The target was a bacterial DUF4143 domain-containing protein.

Target sequence: MMTCLAYCQERAKEFSCARQLVITLSDEEHCELDVFMLIDNQLALCIECKSGEYRQDIDRYVSLRKRLGLTGKKLVMCVAGLSDEHARGLTAMYDLTFVSEQGLLPHLRTLF

Starting minibinder sequence: ELRVRRIGPTRAEVSSDDGDPPLRAVLQRSRPGRYLTLVLPRERLYVVQADDDEPDRVRLIEVN

Modelled complex:
Amino acid sequence: MMTCLAYCQERAKEFSCARQLVITLSDEEHCELDVFMLIDNQLALCIECKSGEYRQDIDRYVSLRKRLGLTGKKLVMCVAGLSDEHARGLTAMYDLTFVSEQGLLPHLRTLF
Amino acid sequence: ELRVRRIGPTRAEVSSDDGDPPLRAVLQRSRPGRYLTLVLPRERLYVVQADDDEPDRVRLIEVN
Repeated sequence: MMTCLAYCQERAKEFSCARQLVITLSDEEHCELDVFMLIDNQLALCIECKSGEYRQDIDRYVSLRKRLGLTGKKLVMCVAGLSDEHARGLTAMYDLTFVSEQGLLPHLRTLF
Repeated sequence: ELRVRRIGPTRAEVSSDDGDPPLRAVLQRSRPGRYLTLVLPRERLYVVQADDDEPDRVRLIEVN
């Protein structure tokens, strides 16, 4: 994660980020974003980092992406141990972006 | 009109009574001297930012 943040910070004209950001979706509904980035005061990117079982969470993150009105490129599940082929399959199947740890930086490069 | 109040070493509160709906948000420190959060009024997503050196200037940046 630190390498990816450093990359974005170097490439962005303006860069803000927060980890473990608690946000309020409604009066009684909250969620926590693992990594949030704002690039050039216009591109919002949410990254969820998973080191274990992630499949039970997919539907929740699809719903969150829709609730936030973000396109699939802007909500990323970075799953430790996921192969690039499997990540591409999941990305094609769900309206989210899945990456391996190695695939996160290449994905970020596509956003610049 | 937006107002900012520090509520701890890493958190600040932003409020406005004259919005529709009124805005209340807790901002988290993103780096020394800068605070941010996300708010979702009327299904529009805004990043709310405030800086210590400009406490009267809260920025709302629509990102969806």

All structures and binding changes reflect a model's predictions for each variant, not measurements.

The first variant was R34K/L38F/V63S. In the starting binder, R34 hydrogen-bonded to target S16, L38 packed against target I23 and F36, and V63 rested on target A44. By the model's reckoning, the variant was a far weaker binder than the parent sequence, which was retained. No reliable complex emerged. Phenylalanine may have crowded the hydrophobic patch, but the three mutations could not be judged separately.

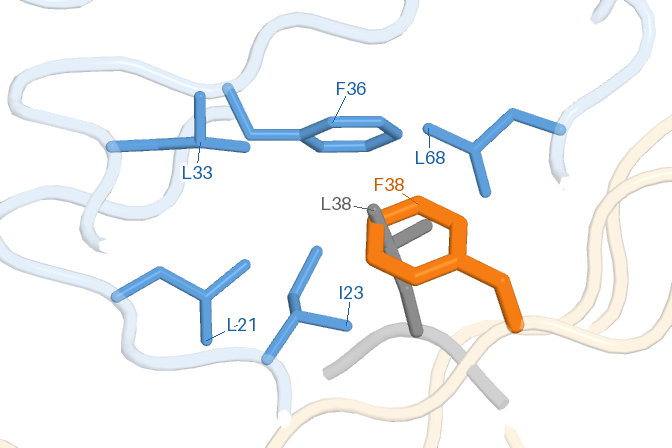
Binder mutation L38F beside target L21, I23, L33, F36 and L68, with the old side chain gray, the new one orange and target residues blue. In every panel, a dashed line is a polar contact in that particular model; the text follows the consensus of the predictions, so the two can differ.

V47R replaced a binder strand residue that touched target F36 and L38. Predicted binding after V47R was much weaker, and valine stayed. The model could not place this binder with confidence, probably because a long, charged side chain is costly to bury against nonpolar residues.

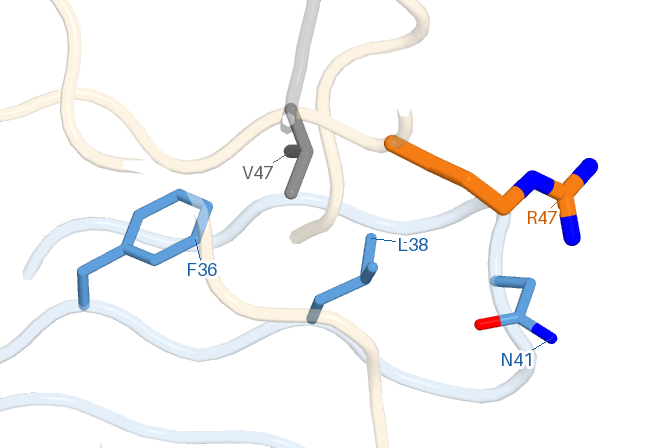
V47R, laid onto the parent's pose, near target F36, L38 and N41.

Q28F/S30Y/L38V altered three strand positions. Binder Q28 hydrogen-bonded to the backbone of target R19 and touched target L21, S30 grazed target C17, and L38 lay against target I23 and F36. The mutations yielded a binder expected to grip less firmly than the parent sequence, and were dropped. F28 packed against target A18 and L21, and V38 kept leucine's partners while adding a backbone bond to target T24. Y30 bonded to target S16, but binder R34 lost its bond there, and binder N64 let go of target L68 and G69. These losses may have outweighed the gains.

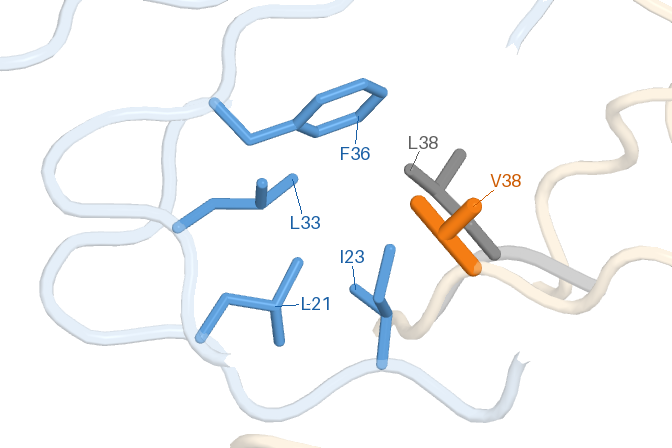
L38V with target L21, I23, L33 and F36.

L38Y changed only the binder leucine facing target I23 and F36. It seemed to hurt modelled binding badly and was discarded. With no dependable pose, the reason could only be inferred: tyrosine's rigid ring and polar hydroxyl probably suited this patch poorly.

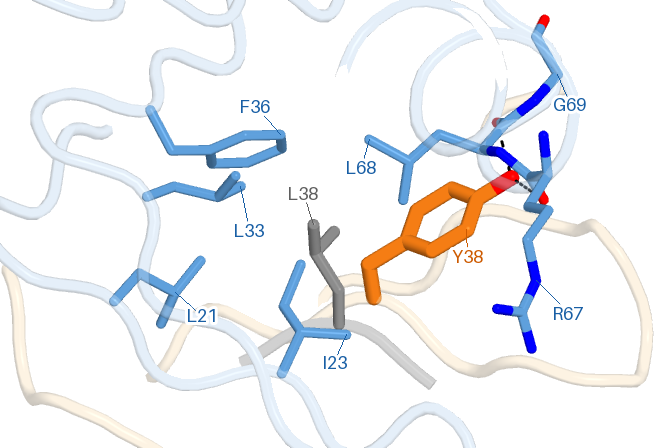
L38Y with target L21, I23, L33, F36, R67, L68 and G69.

Next came Q28D/L36W/Q49E. Binder Q28 and L36 both touched target L21, with Q28 also bonding to the target's R19 backbone and Q49 to target S16. The model judged this a far weaker binder, so the parent sequence stood. It found no convincing arrangement of the chains. Either the bulky tryptophan or the new negative charges could have been responsible.

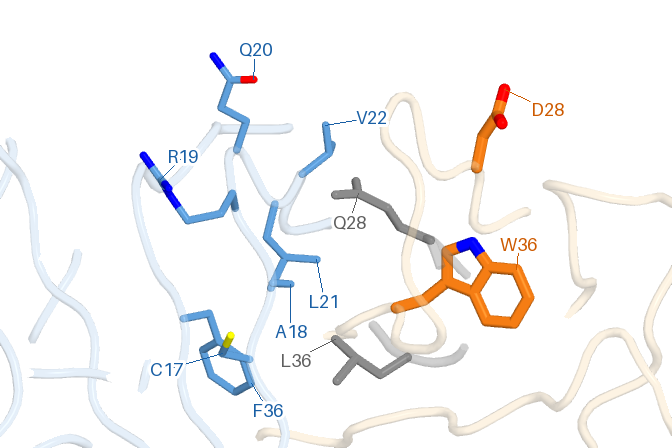
L36W and Q28D near target residues C17 through V22 and F36.

In L45Y/Q49Y/V63H, rings replaced binder L45, which touched target L68 and L70, Q49, which bonded to target S16, and V63, which touched target A44. Computed binding afterward was much weaker, and none was kept. The binder's placement was uncertain, though larger, more polar groups plausibly fitted badly where leucine and valine had been.

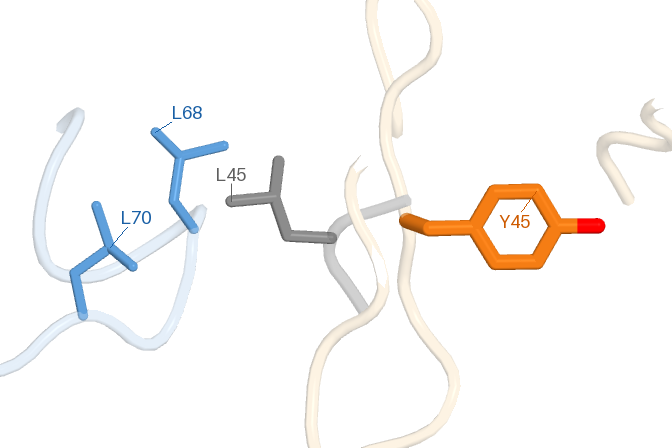
L45Y beside target L68 and L70.

D20A removed a charge from a binder loop position with no steady target contact. It yielded a binder predicted to grip far more firmly, and this became the parent sequence. A20 made no steady contact either. Elsewhere, binder S30 gained a hydrogen bond to the target's C17 backbone and L40 reached target L25, while some packing on target G69 and L70 disappeared. These shifts did not readily explain so large a gain; an indirect effect on loop shape or charge was possible.

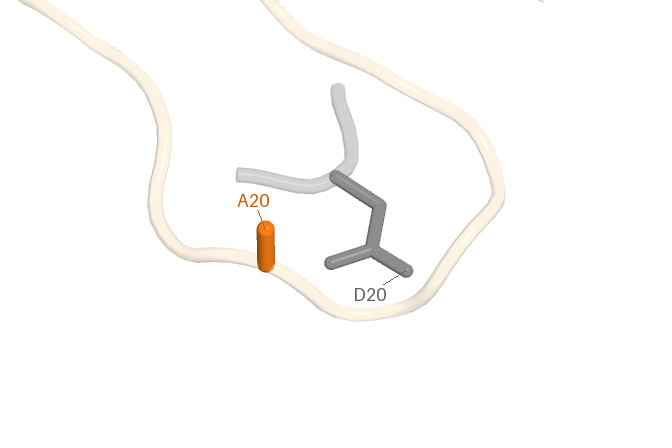
D20A, with no target residue close enough to be drawn.

V26P/Q28T changed binder V26, which had no lasting contact, and Q28, which now bonded to the backbone of target R19 and Q20 and touched target L21. The pair seemed to help predicted binding and was carried forward. P26 packed against target V22, T28 kept the contact with target L21, and binder T28 and T37 both bonded to the target's V22 backbone. Binder L23 and A25 also reached target S26 and T24, respectively. Together the mutations may have seated the binder better along this target strand.

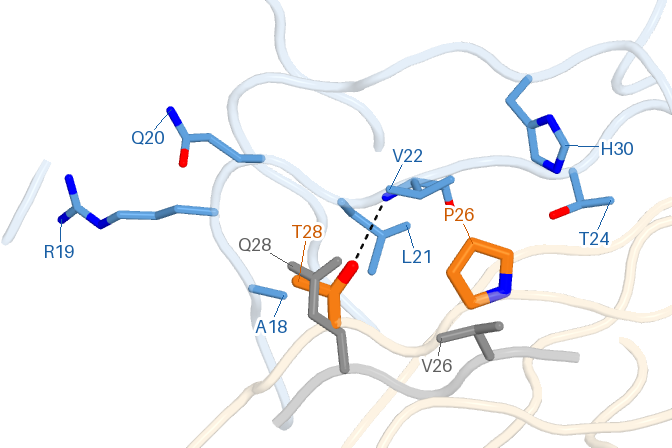
Q28T and V26P with target A18 through V22, T24 and H30.

In E1H/L36E/E62Q, the replaced binder residues were E1, without a steady partner, L36, now against target F36, and E62, which brushed target N41. By the model's estimate this was a stronger binder, and it became the parent sequence. Of the new residues, only E36 made a steady contact, a hydrogen bond to target S16. Binder S30 paired backbone to backbone with target C17, and T28 moved from target L21 and V22 to A18. The new polar contacts may have helped, although no mutation was tested alone.

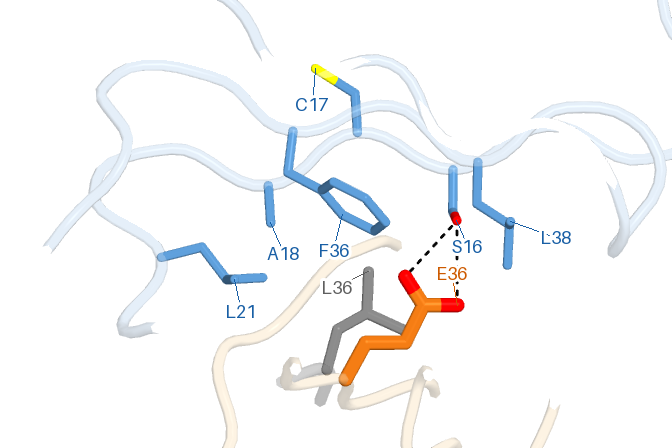
L36E with target S16, C17, A18, L21, F36 and L38.

R3T altered a residue in the binder's first strand that had no regular target partner. Predicted binding was about the same, and the parent sequence was retained. Threonine likewise made no steady contact, suggesting that this position mattered little to the interface.

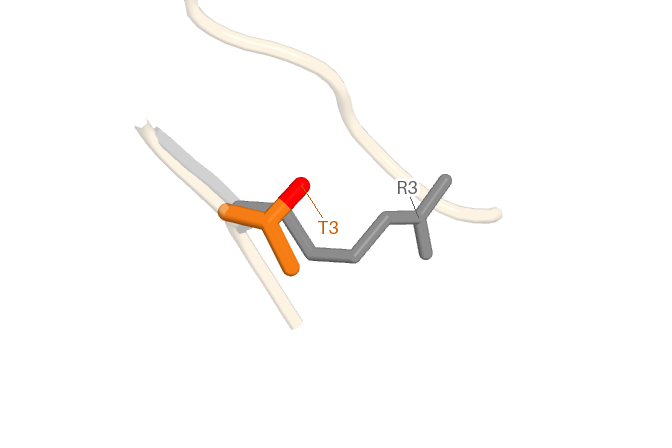
R3T, with no target residue near enough to appear.

V4A/E36I changed binder V4, which lacked a stable contact, and E36, the partner of target S16. The resulting binder was expected to grip about as firmly as the parent sequence and was not adopted. I36 packed against target A18 and F36, while binder R34 took over the bond to target S16. Position 36 apparently lay between polar and nonpolar surfaces and could use either.

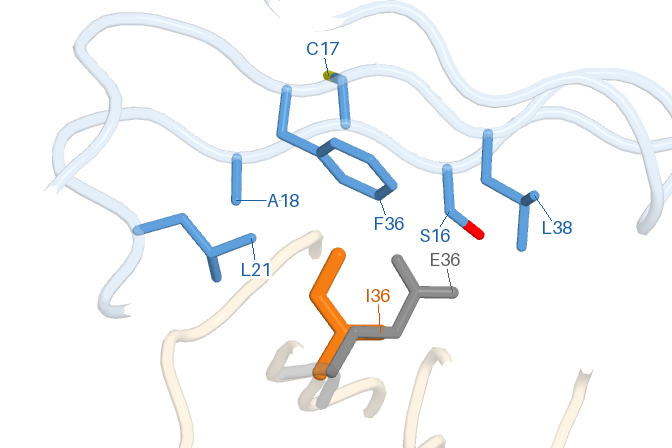
E36I with target S16, C17, A18, L21, F36 and L38.

R29W/Q49Y/I61S replaced binder R29, which skimmed target C17 and A18, and Q49 and I61, which respectively hydrogen-bonded to and packed against target N41. The set seemed to hurt computed binding severely and was dropped. W29 and Y49 hardly met the target, while S61 bonded to the target's N41 backbone. Binder R31 also lost its salt bridge to target E14. That loss and the disturbed contacts around target N41 were both plausible causes.

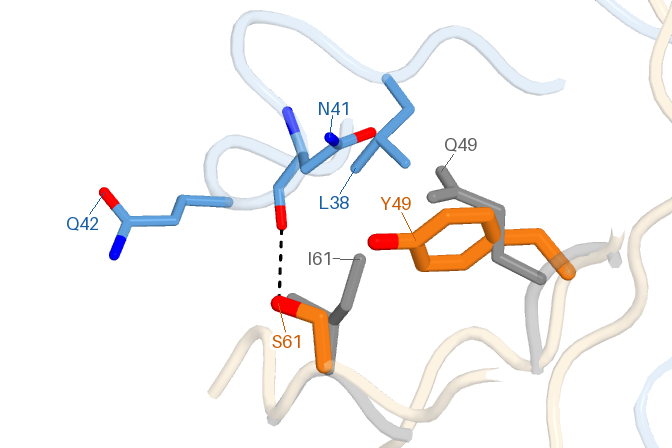
I61S and Q49Y near target L38, N41 and Q42.

R3E/R31S/E36I changed binder R3, which had no steady partner, R31, paired with target E14, and E36, bonded to target S16. The model rated the variant about as good a binder as the parent sequence, which stayed. The salt bridge vanished, and I36 again packed against target A18 and F36. Added nonpolar contact may have offset the lost polar interactions.

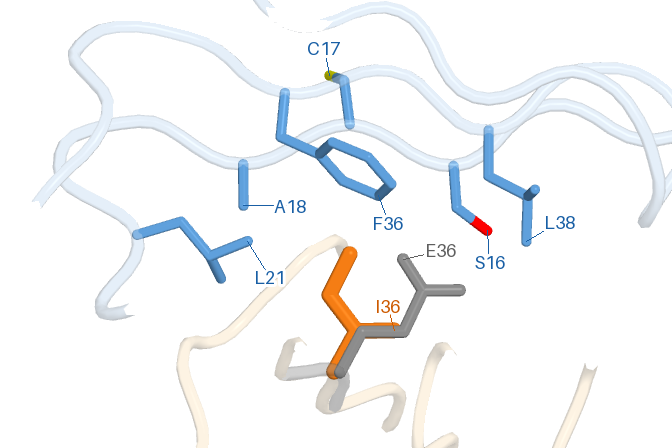
E36I beside target S16, C17, A18, L21, F36 and L38.

L38W/V63M enlarged binder L38, which lay against target L21, I23 and F36 and shared a backbone bond with target T24, and V63, which touched target A44. Modelled binding was far weaker, and neither mutation was kept. W38 additionally reached target L33, A44 and L68, and M63 added target L38 and Q42. However, binder L45 lost target L70, and binder V47 lost target F36. The larger side chains probably made their contacts at their neighbours' expense.

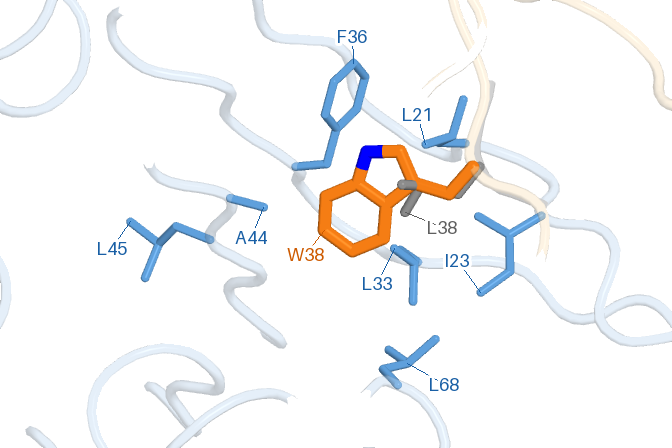
L38W among target L21, I23, L33, F36, A44, L45 and L68.

R31S alone replaced the binder arginine paired with target E14. It yielded a binder predicted to grip less firmly, so arginine stayed. S31 had no steady contact, and the backbone bond between binder S30 and target C17 was lost. The salt bridge likely helped anchor this strand, which suggested that the accompanying mutations had compensated in R3E/R31S/E36I.

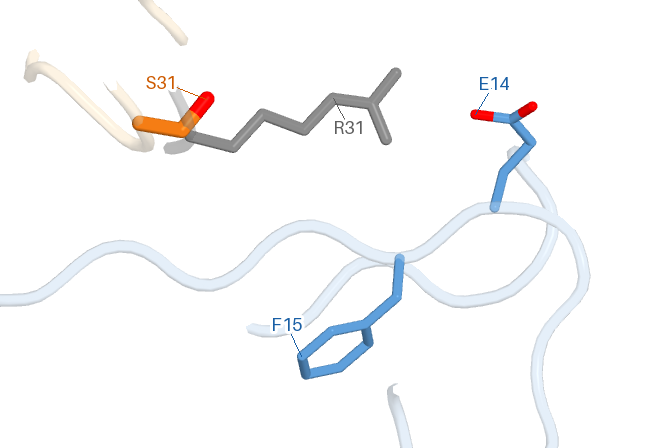
R31S beside target E14 and F15.

L38W alone replaced the binder leucine that packed against target L21, I23 and F36. It seemed to hurt predicted binding greatly and was rejected. No trustworthy pose resulted. Tryptophan was thus sufficient for a large loss without V63M, most likely because of its bulk.

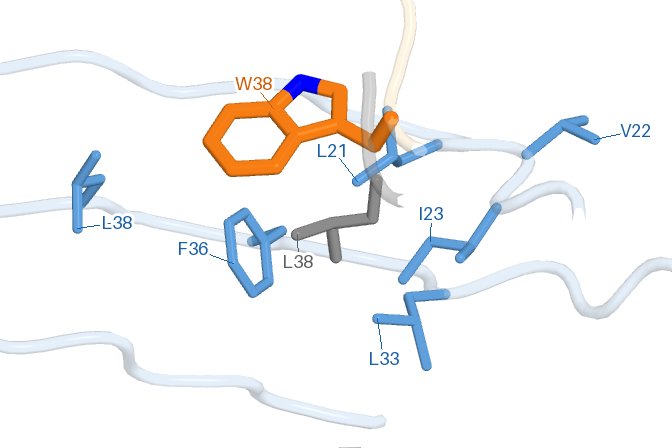
L38W with target L21, V22, I23, L33, F36 and L38.

The best design overall carried E1H/D20A/V26P/Q28T/L36E/E62Q. It had a confidently modelled interface and was predicted to bind far better than the starting design.

Final sequence: HLRVRRIGPTRAEVSSDDGAPPLRAPLTRSRPGRYETLVLPRERLYVVQADDDEPDRVRLIQVN

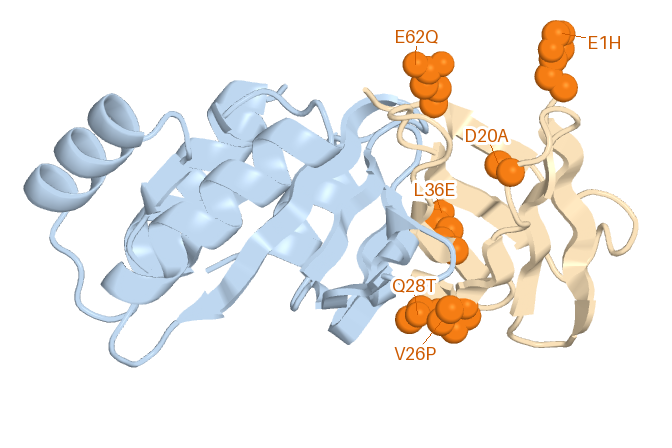
The final complex, with the target pale blue, the binder pale orange and side chains that differ from the start as orange spheres.

The predictions favored a binder with medium-sized aliphatic side chains at the centre of its interface: L38 against target L21, I23 and F36, and V47 against target F36 and L38. Around them, binder L40 and L45 covered target L25, R67, L68 and L70, and binder V63 met target A44. Backbone hydrogen bonds joined binder S30 to target C17 and binder L38 and L40 to target T24. The compact binder pair P26 and T28 was favored along the same target strand, as was alanine over aspartate at binder position 20, despite its lack of steady contact.

At the polar margins, the predictions favored binder R31 opposite target E14, which binder R34 also engaged, and keeping binder Q49 and I61 beside target N41. Binder position 36 accepted glutamate or isoleucine. The clearest things to avoid in the binder were aromatic rings at position 38 and arginine at position 47. Larger residues at positions 45 and 63, and tryptophan at 36, also fared poorly in the model, though only ever in combination with other mutations.